A tryptophan on a helix is the landmark of this site, which lies on a bacterial VapC family toxin from a type II toxin-antitoxin system. The binder is an antibody Fv. All structures and binding outcomes here come from computation, and none from measurement.

The target: MSAYLDTHVALWLYAGETERISKRAATLINRESMLASPIVLLELEYLREVGRVAATPQTVIAELKRRVGLAIQNRSLEAIAEQALDLDWTRDVFDRLIVAQAALDGAALVTTDRTIRKHYPKAVW

The starting design: VH: EVQLVQSGGGLVKPGGSLRLSCAASGINLGLNYMSWVRQAPGKGLEWVSVIYDPRAIHYADSVKGRFTISRDNSKNTLYLQMNSLRAEDTAVYYCARILLTDELYLYFAYWGQGTLVTVSS VL: DIQMTQSPSSLSASVGDRVTITCRASQSIDSALNWYQQKPGKAPKLLIYAADNLQSGVPSRFSGSGSETEFTLTISSLHPDDFATYYCQQTFYANQFTFGQGTKVEIK

In silico complex, binder last:
Amino acid sequence: MSAYLDTHVALWLYAGETERISKRAATLINRESMLASPIVLLELEYLREVGRVAATPQTVIAELKRRVGLAIQNRSLEAIAEQALDLDWTRDVFDRLIVAQAALDGAALVTTDRTIRKHYPKAVW
Amino acid sequence: EVQLVQSGGGLVKPGGSLRLSCAASGINLGLNYMSWVRQAPGKGLEWVSVIYDPRAIHYADSVKGRFTISRDNSKNTLYLQMNSLRAEDTAVYYCARILLTDELYLYFAYWGQGTLVTVSS
Amino acid sequence: DIQMTQSPSSLSASVGDRVTITCRASQSIDSALNWYQQKPGKAPKLLIYAADNLQSGVPSRFSGSGSETEFTLTISSLHPDDFATYYCQQTFYANQFTFGQGTKVEIK
């Protein structure tokens, strides 16, 4: 079974803060094939452009591929957008599309975000 | 428990060079955000440099082009190579480990004990 | 660059007093504000991170508040051990970190 990372968890893993990851999330990360939506790349670049993150998206993804086997999962953008239409509990376009892709695959999403955890049944933390 | 133990300070003439070391235990430096901060005698704290990874390094304008932050993973040690030293570089230099909050706010959680660098004729 | 201004630059207070230190940013920094304590001859020690989070092992008499441009460190009841200089720091951008000039707290 595969699981998705959101952008914040990806950055936490990248920064090496492994002791703050929950037992449940750590078990999933160690057991499953780890995936990210292509939208995570865009969110990482947005964070870099506004000055919140220094590393490039390519650097972050390459390092996480090495550490946890992370892969970018491609799906039809039209299918993701259609899945996202019902996710009216968030106005954050990045979150909405990231959750939509996990939902399209029926996959877990590793996230600390309290709103996502409240509304997405397969959110893990 | 994270420990940062510093060495490499001393007296140096203007125009000279010095390399500061910050040896870590309890973490792998190659996986962690690290910074140098300095404090001139009787003055406040001034950020010097940060390394997120080898491709994401930044410097304060006052040291850019003269100082180089790096690390040696085999020795789990952070370095600050200081070249073309000036009197105004006289300070206690601290290394620090940067952590993130859930909302990606950065903070300097652990600090080395400090190393004095004196630049004087 | 984001400038951080602390006030007061120094203060004298008695044991048991409530002490308040203010830090103002030259632009909004959301909650990217940390507080440090430094005693003479020692490294800075983290007290508060991201405006209002108390670092593990720091006494509960310390608290932080504020957001955007104005932030406050409060010591609810001053102890003799709290004689020190206090610094705020912004970390809003990943490529620049600015400290306030410091506030020296002296025991009256």

Numbering is sequential along each chain. Binder residues are marked heavy or light, and all others belong to the target. That tryptophan is W12, which lies against the heavy CDR-H3 loop, while a target loop running from G51 to A54 meets both chains. Each round makes swaps in the parent sequence, meaning the best design so far, and is judged against it.

Q: The variant with heavy E103Y and light Y93F binds about as well as the parent sequence. True or false?

A: False; it is predicted to bind worse. Heavy 103, in CDR-H3, keeps its backbone hydrogen bond to R52. In CDR-L3, light F93 touches V50 as well as G51, and light F92 settles against R52. Losing an acid near an arginine might matter, but the contacts do not explain the decline. Both swaps are dropped.

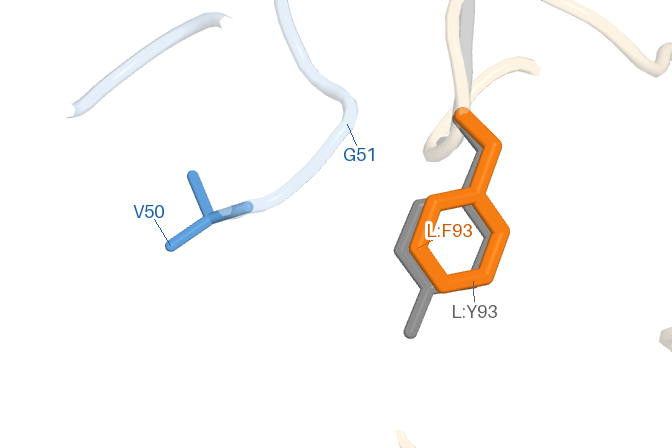
Light Y93F near V50 and G51, with the old side chain gray, the new one orange and target residues blue. Each close-up shows one of several predicted models, with close polar atoms joined by dashes; the text counts only contacts that most of the models share.

Q: Is heavy L104R with light F92L harmful or helpful?

A: Very harmful, by prediction, and no reliable bound structure emerges. In the parent sequence, heavy L104 rests on H8 and L11 and bonds to R52 through its backbone, whereas light F92 only grazes G51 and R52. A positive charge in the leucine's greasy niche is the likelier culprit, though the swaps are not separated. Neither is kept.

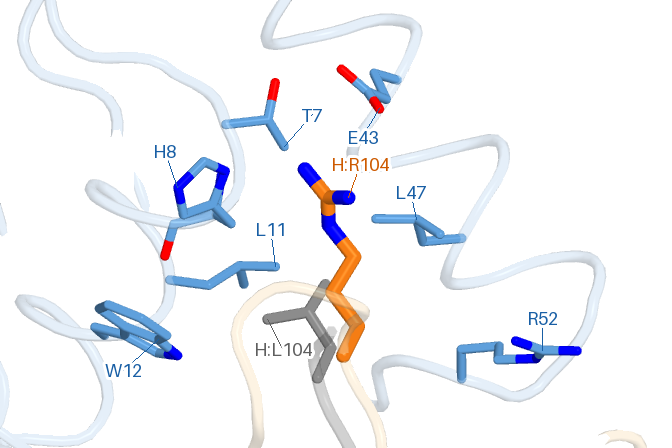
Heavy L104R among H8, L11, W12, L47 and R52.

Q: What happens to affinity when heavy D102W is introduced?

A: Predicted affinity falls steeply, and the model cannot place the antibody with confidence. Heavy D102, in CDR-H3, lies against W12 and makes a backbone hydrogen bond to H8. A bulky, uncharged indole probably cannot fit where that small acid sits. The aspartate stays.

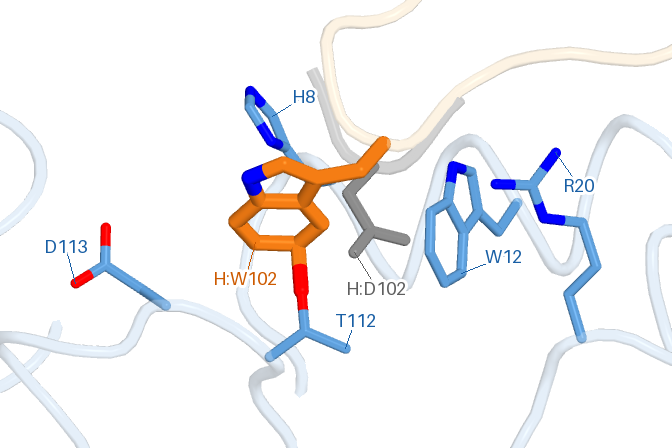
Heavy D102W near H8, W12 and R20.

Q: Do heavy L31I and N32S together weaken the interaction?

A: No, the modelled interaction tightens. In CDR-H1, heavy I31 keeps the leucine's backbone bond to G16 and its contact with R67, and now also presses on G16. Heavy 32 only skims the target before and after, and heavy L100 loses its packing against E17. The branched isoleucine and smaller serine may fit this turn more snugly, but they share the credit. Both enter the parent sequence.

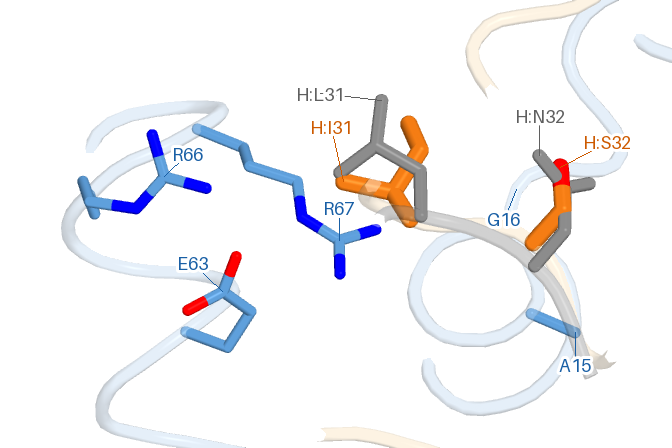
Heavy L31I and N32S near A15, G16, E63 and R67.

Q: Give a verdict on heavy H58F with light F92G: tighter, looser or the same?

A: Tighter, as computed. In CDR-H2, heavy H58 hardly reaches A54, but phenylalanine sits against it, a nonpolar ring on a methyl group. Light 92 remains marginal to G51 and R52. Heavy A56 leaves A54, and light Y93 leaves G51. The new ring contact is a plausible source of the gain, though it is not tested alone. Both swaps carry forward.

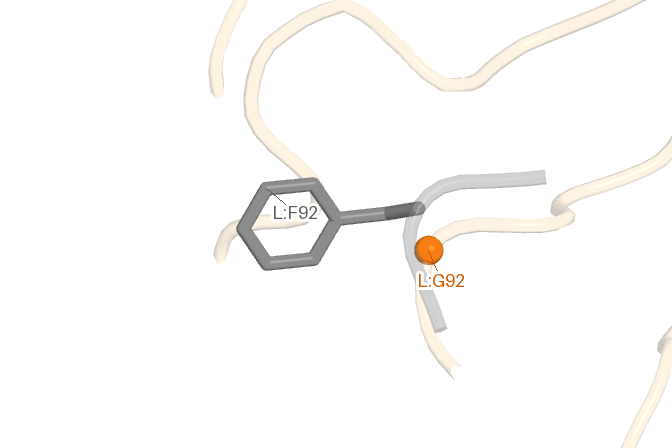
Light F92G, with no target residue close enough to be drawn.

Q: Might heavy S32L with heavy D53L make this a weaker binder?

A: Yes, a far weaker one in the prediction, with no dependable binding pose. Heavy S32 just brushes A15 and G16, while heavy D53, in CDR-H2, touches Y14 and hydrogen-bonds to it. Leucine cannot make that side-chain bond at heavy 53, and it adds bulk at heavy 32. Either could contribute, and both are discarded.

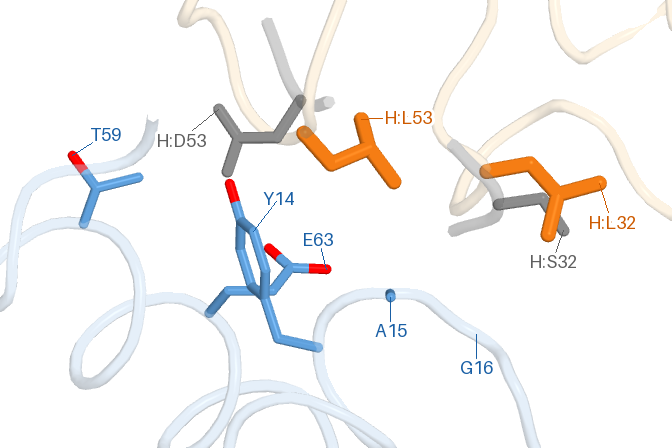
Heavy D53L and S32L near Y14, A15, G16 and E63.

Q: The variant with heavy S32W and L100W binds about as well as the parent sequence. True or false?

A: False; it is expected to bind far worse, and its placement is uncertain. Heavy L100 nestles against W12 while its backbone bonds to E17 and R20. Tryptophan may be too large there, at heavy 32 beside A15 and G16, or in both places. The parent sequence stands.

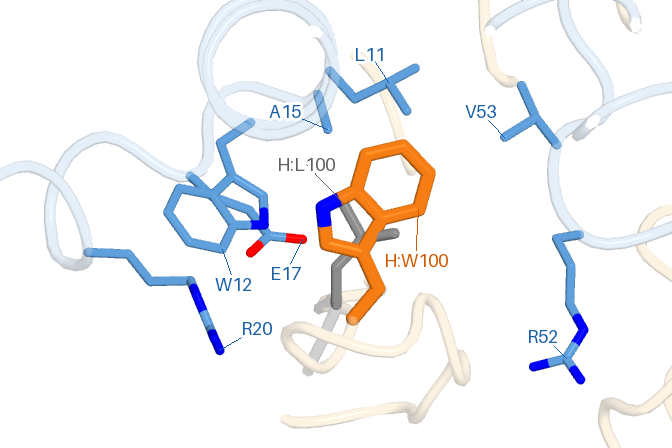
Heavy L100W among L11, W12, A15, E17 and R20.

Q: Is heavy S32L on its own harmful or helpful?

A: Harmful, the model suggests. Leucine makes fuller contact with G16 than serine does, but its neighbors pay. Heavy I31 loses its backbone bond to G16, and heavy R97 loses both a hydrogen bond to the G16 backbone and a salt bridge with E19. Bulk here seems to push polar partners apart, so serine stays. The milder decline also implies that heavy D53L added to the earlier damage.

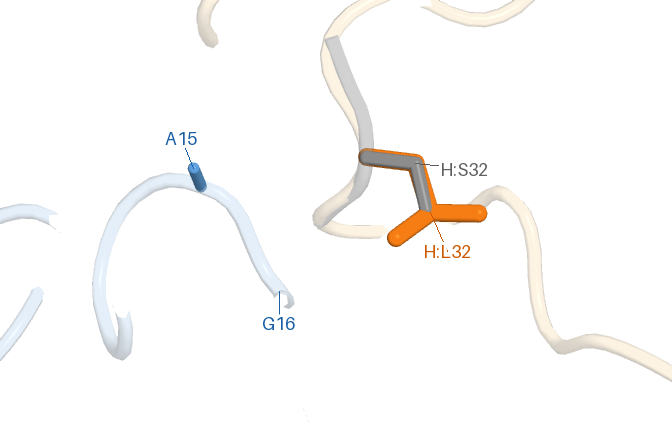
Heavy S32L beside A15 and G16.

Q: What happens to affinity with heavy D102E?

A: Computed affinity falls. In the current parent sequence, heavy D102 forms a salt bridge with R20 as well as its backbone bond to H8. Glutamate loses both and leans on W12. New hydrogen bonds, from the heavy T101 backbone to W12 and from heavy Y107 to R20, evidently do not compensate. The charge is unchanged, so the extra length probably fits this loop less well. The swap is dropped.

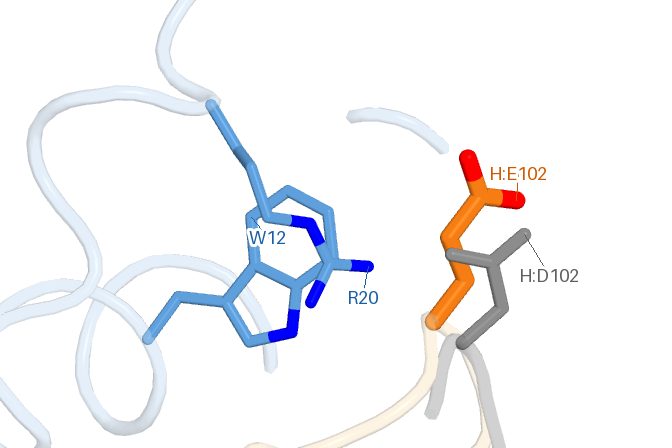
Heavy D102E beside W12 and R20.

Q: Do heavy Y33M and L99N together weaken the interaction?

A: No, the predicted interaction is essentially unaffected. In CDR-H1, methionine keeps the tyrosine's contact with A15 but gives up Y14, which heavy Y52 picks up. In CDR-H3, asparagine hydrogen-bonds to E17 where leucine simply rested on it. Heavy R97 switches its salt bridge from E19 to E17, heavy L100 gains A15, and heavy D102 loses its bond to H8. The trades appear to cancel, and the parent sequence is retained.

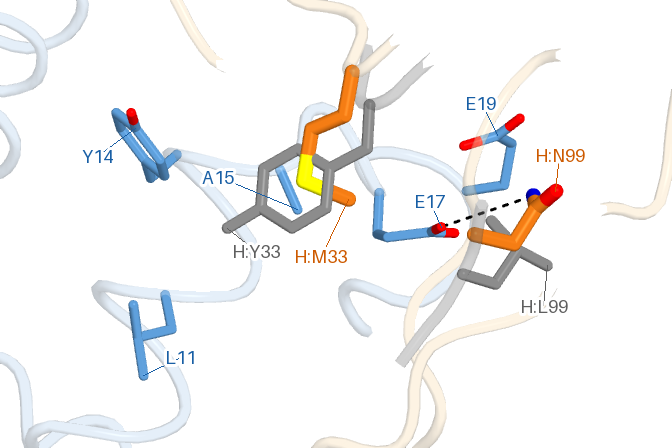
Heavy Y33M and L99N near Y14, A15, E17 and E19.

Q: What is the verdict on heavy Y105F with light A94G: tighter, looser or the same?

A: Much looser, as modelled. Heavy 105 lies against R52 with either ring. Light A94, in CDR-L3, bonds backbone to backbone with G51 and touches V53 and A54, but glycine barely reaches that loop. Heavy L104 also loses its backbone bond to R52. Removing the methyl group and adding flexibility may undo the hold on this loop, although the missing tyrosine hydroxyl could also count. Neither swap survives.

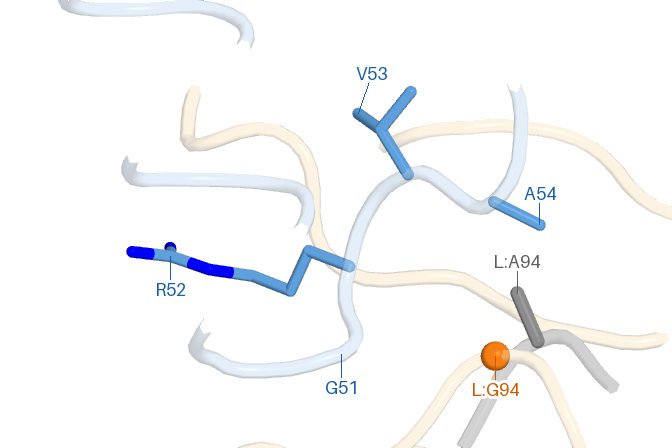
Light A94G beside G51, R52, V53 and A54.

Q: Would heavy L100R make this a weaker binder?

A: Yes, much weaker by prediction, with no trustworthy complex. The leucine packs against W12 and bonds through its backbone to E17 and R20. Arginine brings a long, charged side chain to that nonpolar contact, close to the positive R20. Together with the tryptophan variant, this suggests a space suited to a medium hydrophobic residue. Leucine stays.

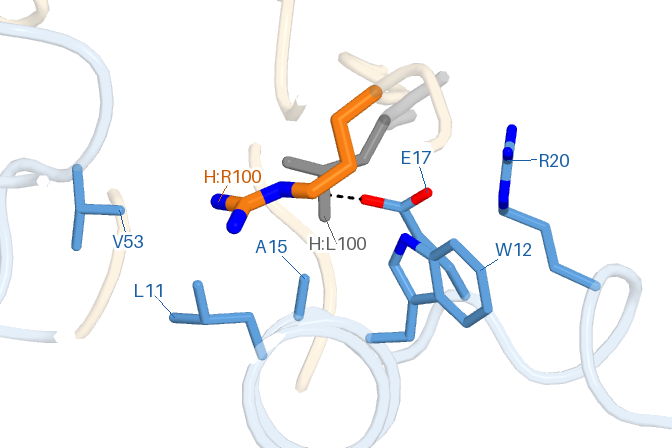
Heavy L100R among L11, W12, E17 and R20.

Q: The variant with heavy Y52L and L99I binds about as well as the parent sequence. True or false?

A: False; computed binding is far worse, and no convincing pose is found. Heavy Y52, in CDR-H2, covers A54, and heavy L99 rests on E17. Since heavy 99 accepted asparagine in another pairing, suspicion falls on the lost aromatic ring, though isoleucine's branching near the backbone could also distort CDR-H3. Both swaps are set aside.

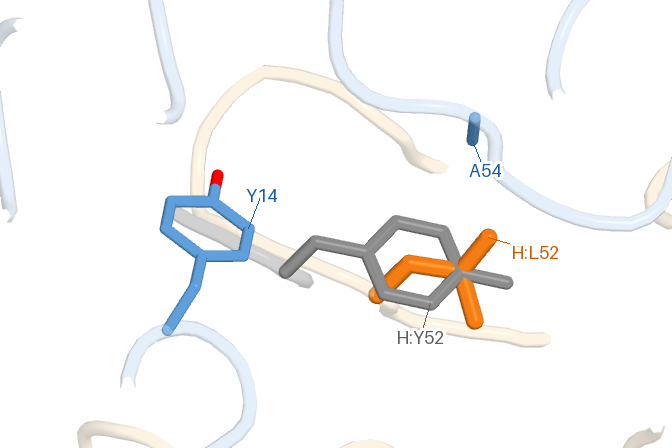
Heavy Y52L near Y14 and A54.

Q: Is heavy T101S harmful or helpful?

A: Helpful, according to the prediction. Threonine and serine alike only graze W12 and R20, so the contacts offer no explanation. Shedding a methyl group may let CDR-H3 settle more comfortably between heavy L100 and D102. The swap joins the parent sequence.

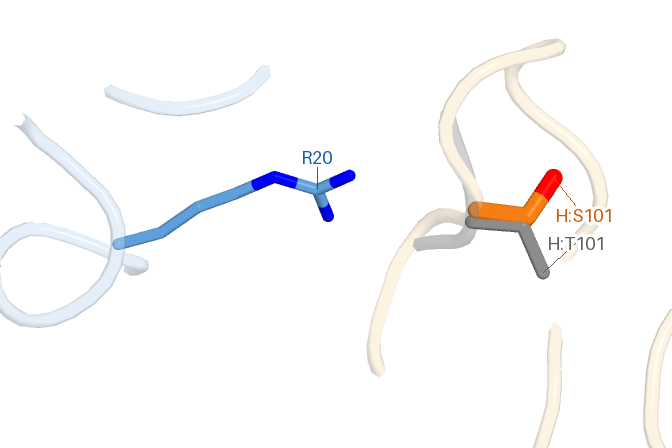
Heavy T101S near R20.

Q: What happens to affinity when heavy Y33F and D102E are introduced together?

A: Predicted affinity holds steady. Phenylalanine touches Y14 and A15 just as tyrosine does, so those contacts seem not to need the hydroxyl. Glutamate again lacks the R20 salt bridge, but this time keeps the backbone bond to H8. Its earlier cost therefore appears to depend on context, perhaps the neighboring heavy S101 or the accompanying swap. The parent sequence is unchanged.

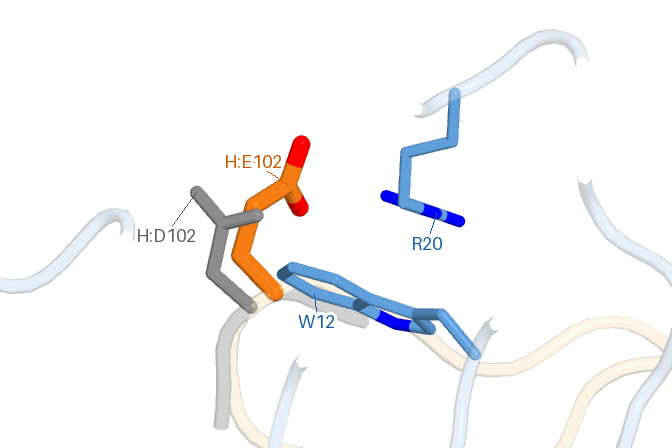
Heavy D102E near W12 and R20.

The best design overall carries heavy L31I, N32S, H58F and T101S, plus light F92G. It is predicted to bind far better than the starting design, and its interface is modelled with confidence.

The final design: VH: EVQLVQSGGGLVKPGGSLRLSCAASGINLGISYMSWVRQAPGKGLEWVSVIYDPRAIFYADSVKGRFTISRDNSKNTLYLQMNSLRAEDTAVYYCARILLSDELYLYFAYWGQGTLVTVSS VL: DIQMTQSPSSLSASVGDRVTITCRASQSIDSALNWYQQKPGKAPKLLIYAADNLQSGVPSRFSGSGSETEFTLTISSLHPDDFATYYCQQTGYANQFTFGQGTKVEIK

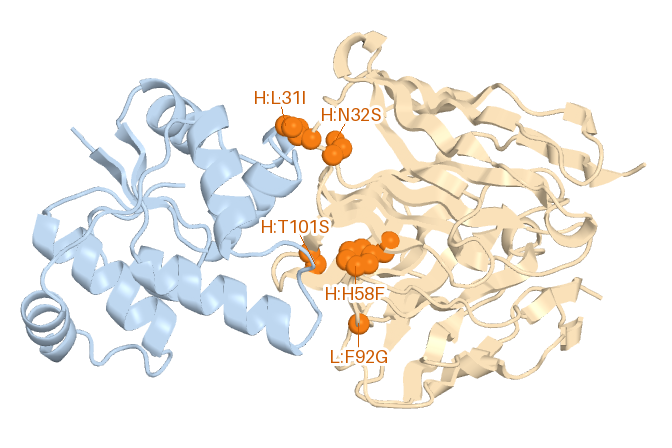
The whole final complex, with the target pale blue, the binder pale orange and side chains that differ from the start as orange spheres.

The predictions favor a binder that lays medium hydrophobic side chains, heavy L100 and L104, on the patch formed by H8, L11 and W12, with CDR-H3 backbone bonds to H8, E17, R20 and R52. They prefer a short acid at heavy 102, facing R20, and serine over threonine beside it at heavy 101. Around G16, they favor isoleucine at heavy 31 and a small residue at heavy 32, leaving room for heavy R97 to reach G16 and E19. Heavy R55 adds a salt bridge with E63, though it is never varied.

On the loop from G51 to A54, the favored arrangement has aromatic rings at heavy 52, 58 and 105, with alanine at light 94 bonding to the G51 backbone. Heavy 33 and 99 appear to allow some variation. The clearest things to avoid are arginine at heavy 100, tryptophan at heavy 102 and bulk at heavy 32. On the evidence of paired swaps alone, the predictions also discourage arginine at heavy 104, leucine at heavy 52 or 53, and glycine at light 94.